# Notebook: a three-helix minibinder on the face of a flavodoxin

The surface covered by this binder is a shallow, mixed patch: a helical face with small nonpolar residues and acidic ones side by side, a nearby loop, and the tail end of the chain. It belongs to a flavodoxin from Actinomycetes, a family of small proteins that carry electrons using a flavin cofactor. The binder is a 90-residue minibinder.

Target sequence: MASYTLLLVHHTPSPGVESLREAMVEALGQEGLEDISVNCVPALGATASHVLEADAICLLTPANIGYMAGALKHFFDQIYYPCLDATKSVPYGVVVHGNDDTTGAVKSIEKIAGALQWKQSQPAVEIIGDVGASEREQAGDAAAGVAASLLI

Starting binder sequence: DEEEEEDERDERLRRLRLYARILLKRLKRYLERRGKRRGDDDDDEIEEEIKELKSLLKRMEGMDIDGLEKAIKIVREFLRQMARRKRRRR

Here is the predicted structure of the unmutated complex.
């Protein structure tokens, strides 16, 4: 029976980013992470209740012209005040995919997560260009790292 | 109950090793990408850093809980420092 819940909030408008989401879910099912229950919710459907119930959060978004996807910003707008005092120190991870520059998306996410006082134990994973096996492994390890941090 | 305590210790060791392995995989990828961008003069430095990571991975198999926790803190801080240096160059 799972002891922890990891919330994966995602916006996957392209096959490449969707492939990253699939890799993250696969990695969360690996041996050693059996105590982690995964709640995978699209950003437009994710609520404050999902965040409040989560022990850890992973965020997946494309980089849209230097920023996070609008769907992910909408998620933050919906959950910010309900979660502000209740989710301090929640561990989170970030995976951003872009064709060129992912820096702005990362900075914008980290600014809001910092204001929520969420804790980032590993740097954001920034994936640029085509999504192949290496990129899938990077995304999977980002999710697995957040999950594994709950077990220690 | 000695058996229950030993089982809990073994489980904690497994969890710490899993977390450490994930962190080290990320650090290895960062170093490999840094080597590709810097060219030939950086190959020896990057190769030495990767060798040190491989040595750390082997030693972690024999570390106790205290050793693993200390190693994890060091690797996590090193990974943060590498990510900050990458962002500064942009």
């Amino acid at each position: 029976m799972a002891s922890y819940t990891l919330l994966l909030v995602h916006h996957t408008p392209s096959p490449g980013v969707e492939s990253l989401r699939e890799a993250m879910v696969e990695a969360l099912g690996q041996e050693g992470l059996e105590d982690i229950s995964v709640n995978c919710v699209p950003a437009l459907g994710a609520t404050a209740s999902h965040v409040l119930e989560a022990d850890a959060i992973c965020l997946l978004t494309p980089a849209n012209i230097g920023y996070m996807a609008g769907a992910l910003k909408h998620f933050f707008d919906q959950i910010y005040y309900p979660c502000l005092d209740a989710t301090k120190s929640v561990p989170y991870g970030v995976v951003v995919h872009g064709n060129d520059d992912t820096t702005g998306a990362v900075k914008s996410i980290e600014k809001i997560a910092g204001a929520l006082q969420w804790k980032q134990s590993q740097p954001a994973v920034e994936i640029i260009g085509d999504v192949g096996a290496s990129e899938r492994e990077q995304a999977g390890d980002a999710a697995a790292g957040v999950a594994a941090s709950l077990l220690i | 109950d000695e058996e229950e305590e030993e089982d809990e210790r073994d489980e904690r060791l497994r969890r710490l090793r899993l977390y450490a392995r994930i962190l080290l995989k990320r650090l290895k990828r960062y170093l490999e990408r840094r080597g590709k961008r810097r060219g030939d003069d950086d190959d020896d430095e990057i190769e030495e850093e990767i060798k040190e990571l491989k040595s750390l991975l082997k030693r972690m198999e024999g570390m106790d809980i205290d050793g693993l926790e200390k190693a994890i803190k060091i690797v996590r801080e090193f990974l943060r420092q590498m990510a900050r240096r990458k962002r500064r160059r942009r």

On the target, the nonpolar part of the patch was formed by A144, G145, A148, L151 and I152. Acidic residues E137, D141, E110 and D35 were spread around it, and the loop from Q120 to A124 bordered one side. The binder met this surface mainly with helix 1, where L16, L18, Y19 and I22 supplied nonpolar contacts and R15, K25 and R29 supplied positive charge. Helix 3 reached the loop through L79 and A83, and E110 through R87.

Structures and verdicts alike were computed, not measured; whether any of these designs really binds is unknown. Each round tested one substitution against the parent sequence, meaning the best design at that point.

## 1. L16G

Affinity annotation (L16G): a large predicted decline from the parent sequence, which was kept. Position 16 is in the binder's helix 1, where the leucine rested against the target's final residue, I152. Glycine left only a faint touch there, and the binder's R29 also lost its packing against the target's E137. The likely reason is lost bulk: glycine has no side chain with which to cover a nonpolar neighbor.

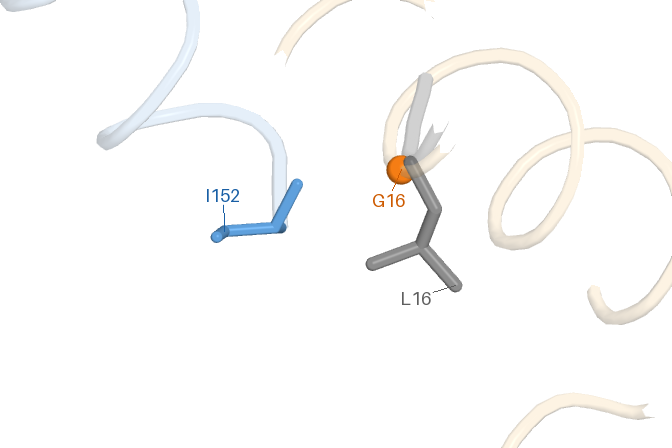
Close-up of L16G with the target's I152; the old side chain is gray, the new one orange and the target blue. Only one of the repeated predictions is pictured each time, with dashes for its possible hydrogen bonds; the description keeps to bonds found in a majority of the models.

## 2. R80Y

The short version for R80Y: likely no change in binding, so the parent stayed. Position 80 lies on the binder's helix 3, beside the target's loop. The arginine had only grazed S121 and P123. Tyrosine packed against Q122 and P123 and hydrogen-bonded to the backbone of Q120, while the binder's R76 gained a hydrogen bond to the backbone of S121. The model showed more contact but no predicted benefit, and the contacts do not explain why.

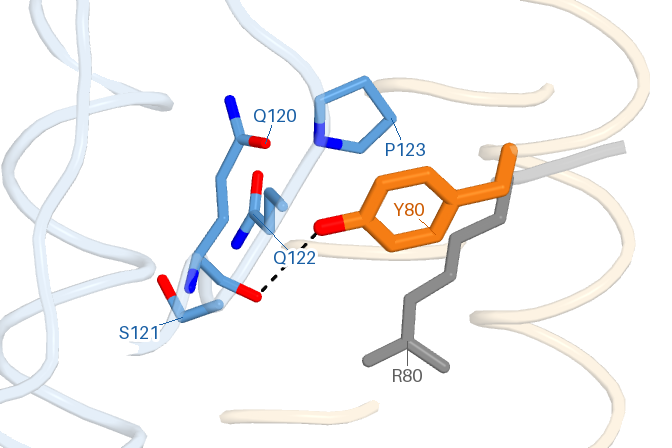
Close-up of R80Y with the target's Q120, S121, Q122 and P123.

## 3. R26H

In our computational screen, R26H was predicted to weaken binding, and the parent was retained. R26, on helix 1, had hydrogen-bonded to the target's Q122 and to the backbone of P123, and had also packed against P123. Histidine kept the bond to the P123 backbone and found V125, but lost Q122 and the packing on the proline. The simplest inference is that this smaller side chain gave up more contact than it regained.

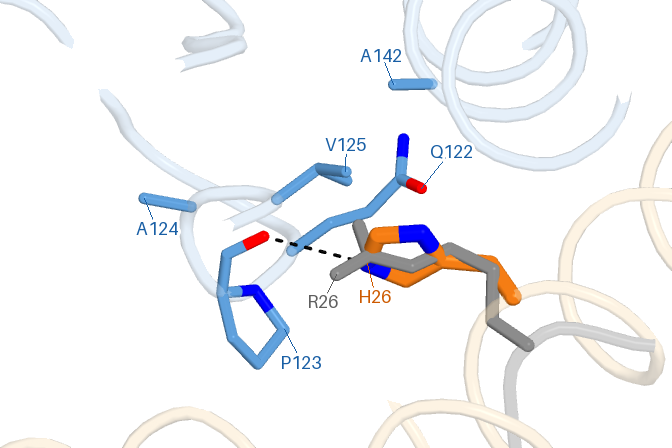
Close-up of R26H with the target's Q122, P123, A124, V125 and A142.

## 4. D40G

The predicted affinity of the D40G variant, set against the parent sequence, came out even, and the parent was unchanged. D40 is in the binder's helix 2, and neither the aspartate nor the glycine held any steady contact with the target. With the side chain away from the interface, removing its negative charge probably had little to act on. An even verdict here says nothing about whether the binder folds equally well.

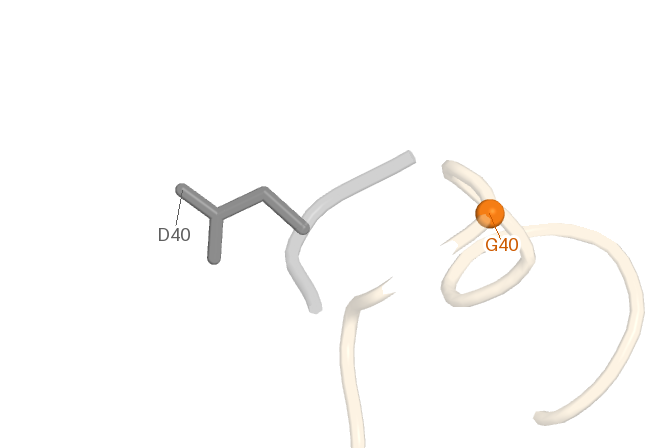
Close-up of D40G, with the old binder laid onto the new pose and no target residue near enough to be drawn.

## 5. R26K

Affinity annotation (R26K): a large predicted decline from the parent sequence, which remained in place. Lysine at this helix 1 position kept the hydrogen bond to the target's Q122 and packed against D141, but lost both contacts with P123. Nearby, the binder's L18 came away from A148 and L23 from Q122, although Y19 gained G145. Since lysine preserved the positive charge, charge alone was apparently not what made the arginine useful.

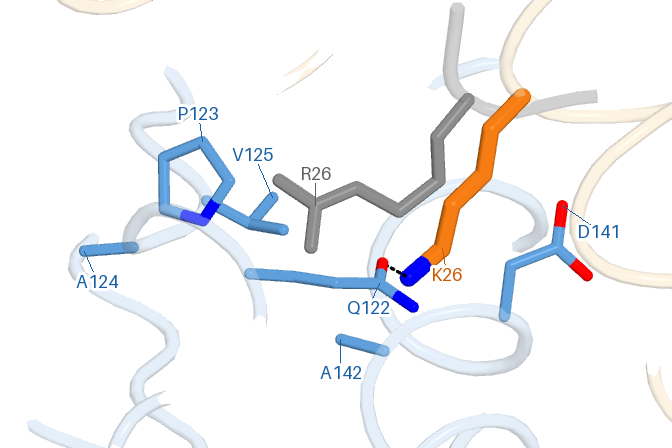
Close-up of R26K with the target's Q122, P123, A124, V125, D141 and A142.

## 6. R90H

The short version for R90H: likely no change, with the parent kept. R90 is the binder's last residue, in the loose end after helix 3. It made no steady contact with the target as arginine, and none as histidine. A side chain that does not settle on the target offers little for a substitution to improve or spoil, which fits the verdict.

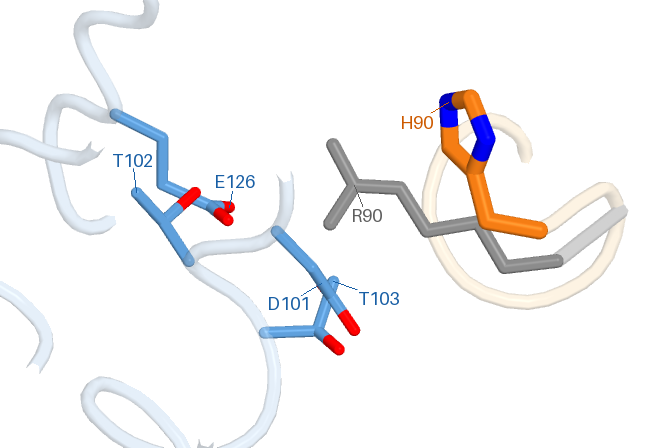
Close-up of R90H with the target's D101, T102, T103 and E126.

## 7. I22S

In our computational screen, I22S was predicted to weaken binding greatly, and the parent was held. I22 sits midway along helix 1, where it packed against the target's D141, A144 and G145. With serine, the model did not settle on a trustworthy placement, so no new contacts can be read. A plausible reason is that serine, small and polar, could not replace the nonpolar surface that isoleucine had set against the alanine and glycine.

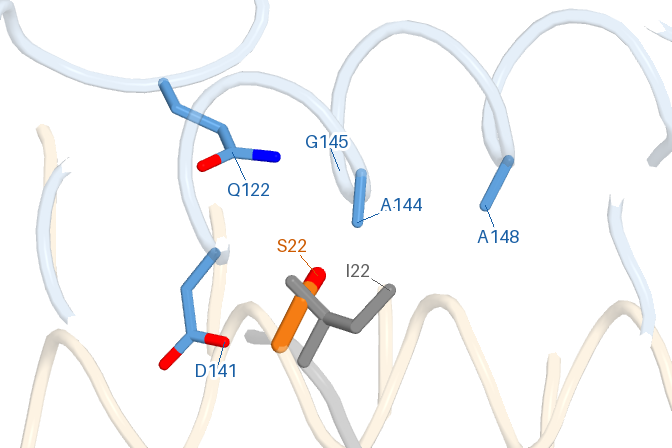
Close-up of I22S with the target's Q122, D141, A144, G145 and A148.

## 8. Y19R

The predicted affinity of the Y19R variant, set against the parent sequence, came out far behind, and the parent stood. Y19, on helix 1, had packed against the target's A148, S149 and I152. The arginine variant had no dependable predicted pose, so its own contacts are unknown. Arginine is long enough to reach, but it is charged where the tyrosine had offered an aromatic face to a largely nonpolar spot, and that mismatch may account for the loss.

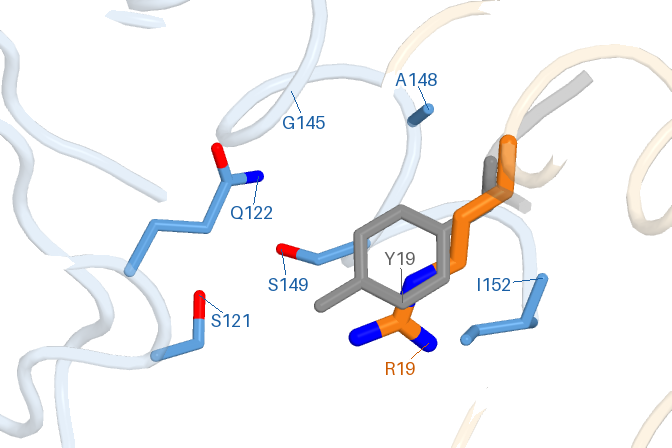
Close-up of Y19R, laid onto the earlier design's pose, with the target's S121, Q122, G145, A148, S149 and I152.

## 9. I22K

Affinity annotation (I22K): a large predicted decline from the parent sequence, which was not replaced. This substitution returned to the isoleucine that had packed against the target's D141, A144 and G145. Lysine might have been expected to pair with the acidic D141, yet again the model gave no reliable pose. Like serine, lysine does not restore the compact nonpolar surface of isoleucine, and a nearby opposite charge was seemingly no remedy.

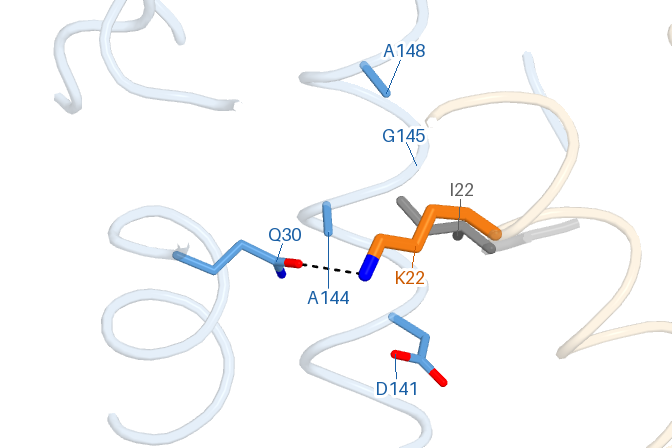
Close-up of I22K with the target's Q30, D141, A144, G145 and A148.

## 10. R80W

The short version for R80W: likely better binding, so this variant became the new parent sequence. On helix 3, the arginine that had only grazed the loop gave way to a tryptophan packed against the target's Q120, Q122 and P123. The binder's R76 gained a hydrogen bond to the backbone of S121, while R29 lost its packing on E137 and R33 its hydrogen bond to Q138. Tryptophan's larger aromatic surface is a reasonable explanation, since tyrosine, also aromatic but smaller, had only come out even.

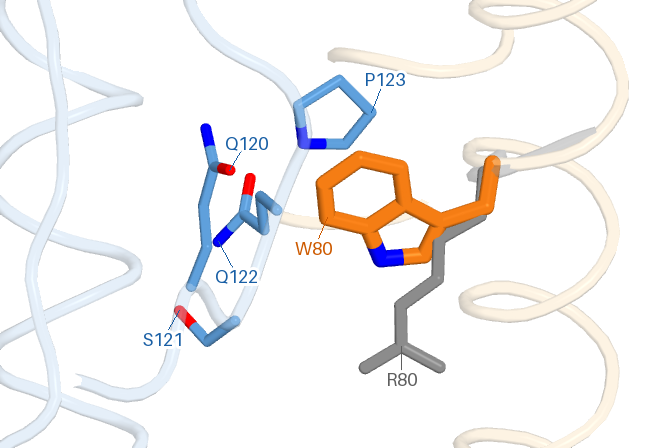
Close-up of R80W with the target's Q120, S121, Q122 and P123.

## 11. W80S

In our computational screen, W80S was predicted to weaken binding relative to the new parent, which was kept. Serine left only a slight touch on the target's P123 where the tryptophan had packed against Q120, Q122 and P123. The binder's R76 lost its hydrogen bond to the S121 backbone and R12 its bond to the I152 backbone, though R33 recovered Q138. Serine is probably too small to cover this stretch of loop.

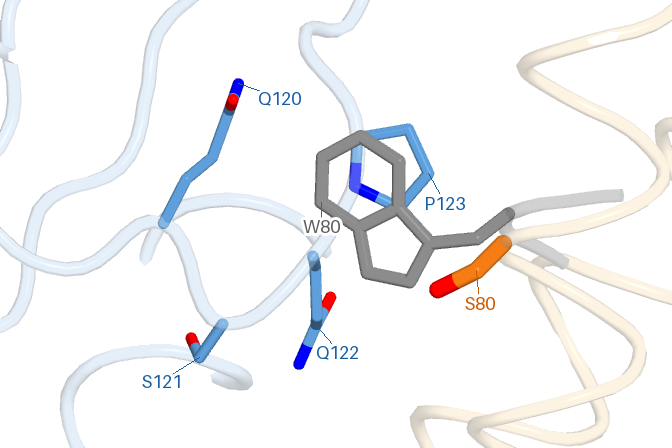
Close-up of W80S with the target's Q120, S121, Q122 and P123.

## 12. R15M

The predicted affinity of the R15M variant, set against the parent sequence, came out behind, and the parent was retained. R15, near the start of helix 1, had formed a salt bridge with the target's D35 while packing against L151. Methionine kept the packing but, being uncharged, could not keep the salt bridge. R33 regained its hydrogen bond to Q138, which evidently did not compensate. The loss of a polar contact with nothing polar in its place is the likely cause.

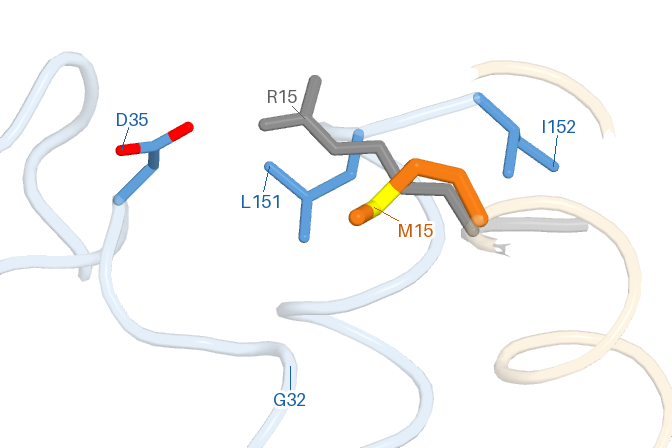
Close-up of R15M with the target's G32, D35, L151 and I152.

## 13. R15H

Affinity annotation (R15H): no predicted departure from the parent sequence, which stayed. Histidine also gave up the salt bridge with the target's D35 and also kept its packing on L151. Unlike methionine, it added a hydrogen bond to the backbone of L151. That new polar contact may have offset the lost one, which would explain why the two substitutions were judged differently.

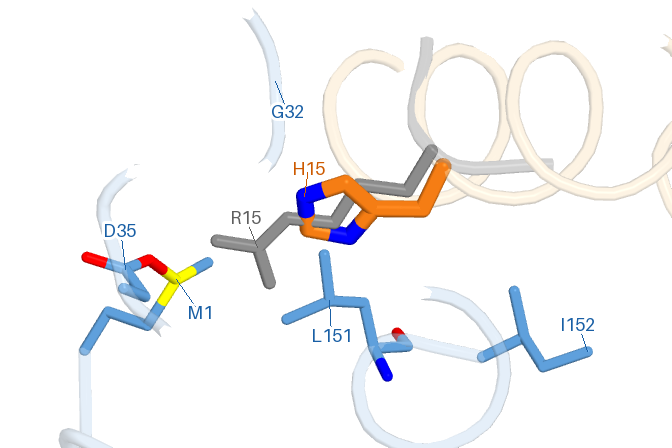
Close-up of R15H with the target's M1, G32, D35, L151 and I152.

## 14. L18Y

The short version for L18Y: likely no change, and the parent carried on. L18, on helix 1, had packed against the target's G32 and L33. Tyrosine kept L33, let go of G32 and picked up A148. One nonpolar contact was traded for another, and tyrosine's ring can cover such surfaces much as leucine does, so an even verdict is unsurprising.

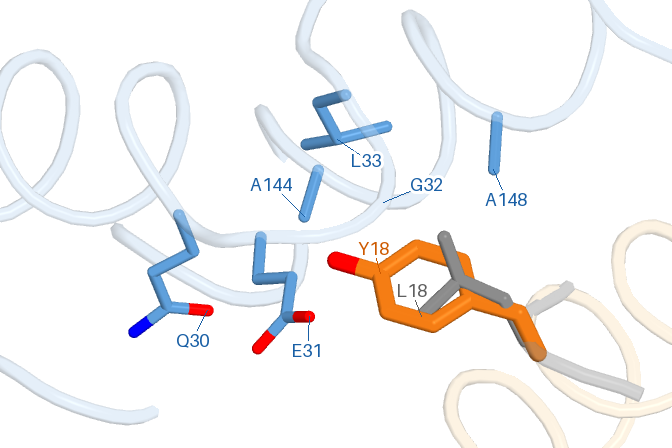
Close-up of L18Y with the target's Q30, E31, G32, L33, A144 and A148.

## 15. R87S

In our computational screen, R87S was predicted to leave binding unchanged, and the parent was kept. R87, toward the end of helix 3, had formed a salt bridge with the target's E110. Serine made no steady contact at all. The salt bridge therefore seems to have contributed little, perhaps because charged groups give up favorable contact with water when they pair.

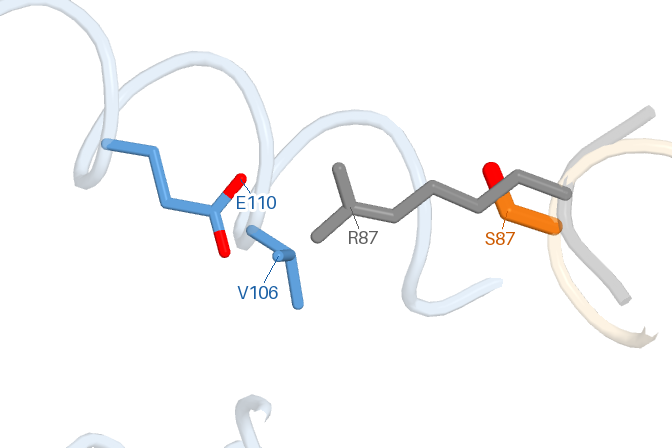
Close-up of R87S with the target's V106 and E110.

## 16. R87A

The predicted affinity of the R87A variant, set against the parent sequence, came out even, and the parent did not change. Alanine, like serine, lost the salt bridge with the target's E110 and touched nothing steadily. Elsewhere, the binder's R33 regained its hydrogen bond to Q138. Two small side chains, one polar and one not, gave the same verdict, which supports the inference that this charge pair counts for little.

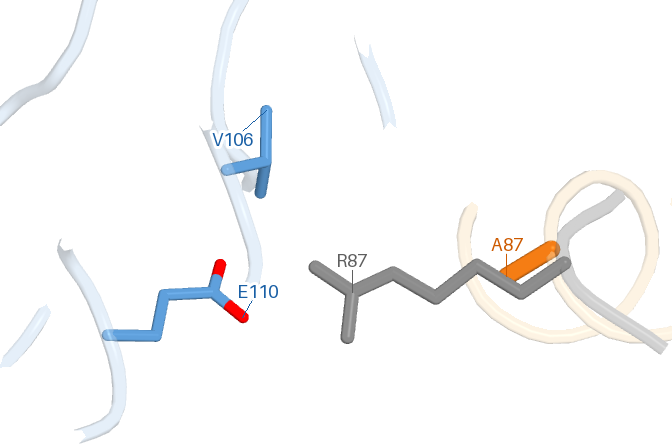
Close-up of R87A with the target's V106 and E110.

## 17. R26L

Affinity annotation (R26L): a predicted improvement over the parent sequence, so the variant became the new parent. The arginine's hydrogen bonds to the target's Q122 and to the backbones of P123 and A124 disappeared, as did its packing on P123. Leucine packed instead against Q122, D141 and A142. Around it, R15 gained a hydrogen bond to the L151 backbone, K25 packed on D141 and R29 on S134, while I22 lost G145 and L23 lost Q122. Leucine's nonpolar surface probably suits this spot, notably beside A142, better than the polar contacts it replaced.

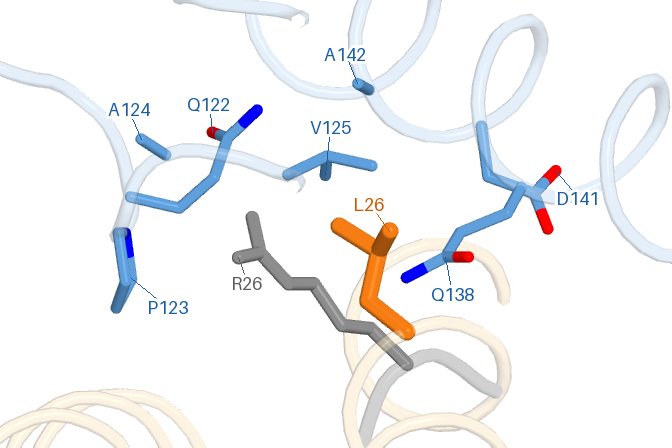
Close-up of R26L with the target's Q122, P123, A124, V125, Q138, D141 and A142.

## The best design

The overall best was the starting binder carrying R80W and R26L together, predicted to bind far better than the start. Its modelled interface was a confident one.

Final binder sequence: DEEEEEDERDERLRRLRLYARILLKLLKRYLERRGKRRGDDDDDEIEEEIKELKSLLKRMEGMDIDGLEKAIKIVREFLWQMARRKRRRR

It also showed contacts absent from the starting interface, including a salt bridge between the binder's K86 and the target's E126. These cannot be assigned to either substitution alone.

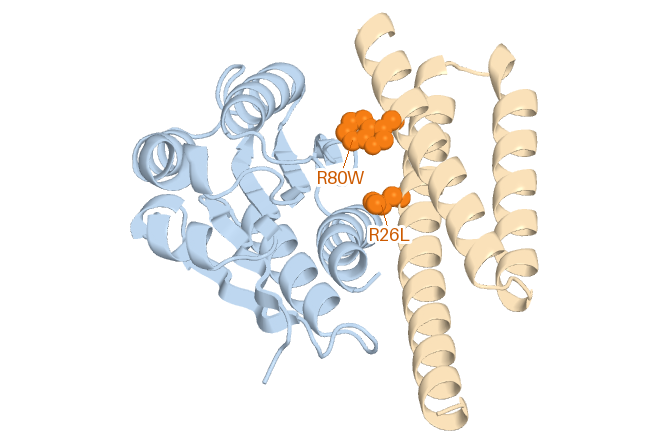
The whole final complex, with the target pale blue, the binder pale orange and the side chains that differ from the start as orange spheres.

## What this target wants from a binder

The predictions favor a nonpolar ridge along helix 1, set against the target's A144, A148 and I152. I22 should stay nonpolar, since serine and lysine both did badly. Y19 should not become arginine, and L16 should not be cut back to glycine, though other replacements there went untested. L18 has some freedom, as tyrosine served equally well.

Position 26 favored leucine over arginine, while histidine and lysine fell below arginine. Those two were tried before W80 was present, so the comparison is not perfectly matched. At position 80, facing the loop from Q120 to P123, the predictions favor a large aromatic: tryptophan helped, tyrosine was neutral and serine lost ground.

Charge deserves selective use. Near D35 and L151, position 15 favored a side chain able to make a polar contact, whether arginine or histidine, over methionine. The salt bridge from R87 to E110 looked dispensable, and changes at D40 and R90, away from steady contact, made no predicted difference. What to avoid, on this evidence, is putting small or charged residues where the helix 1 ridge needs nonpolar cover, or counting on an extra contact to improve binding by itself.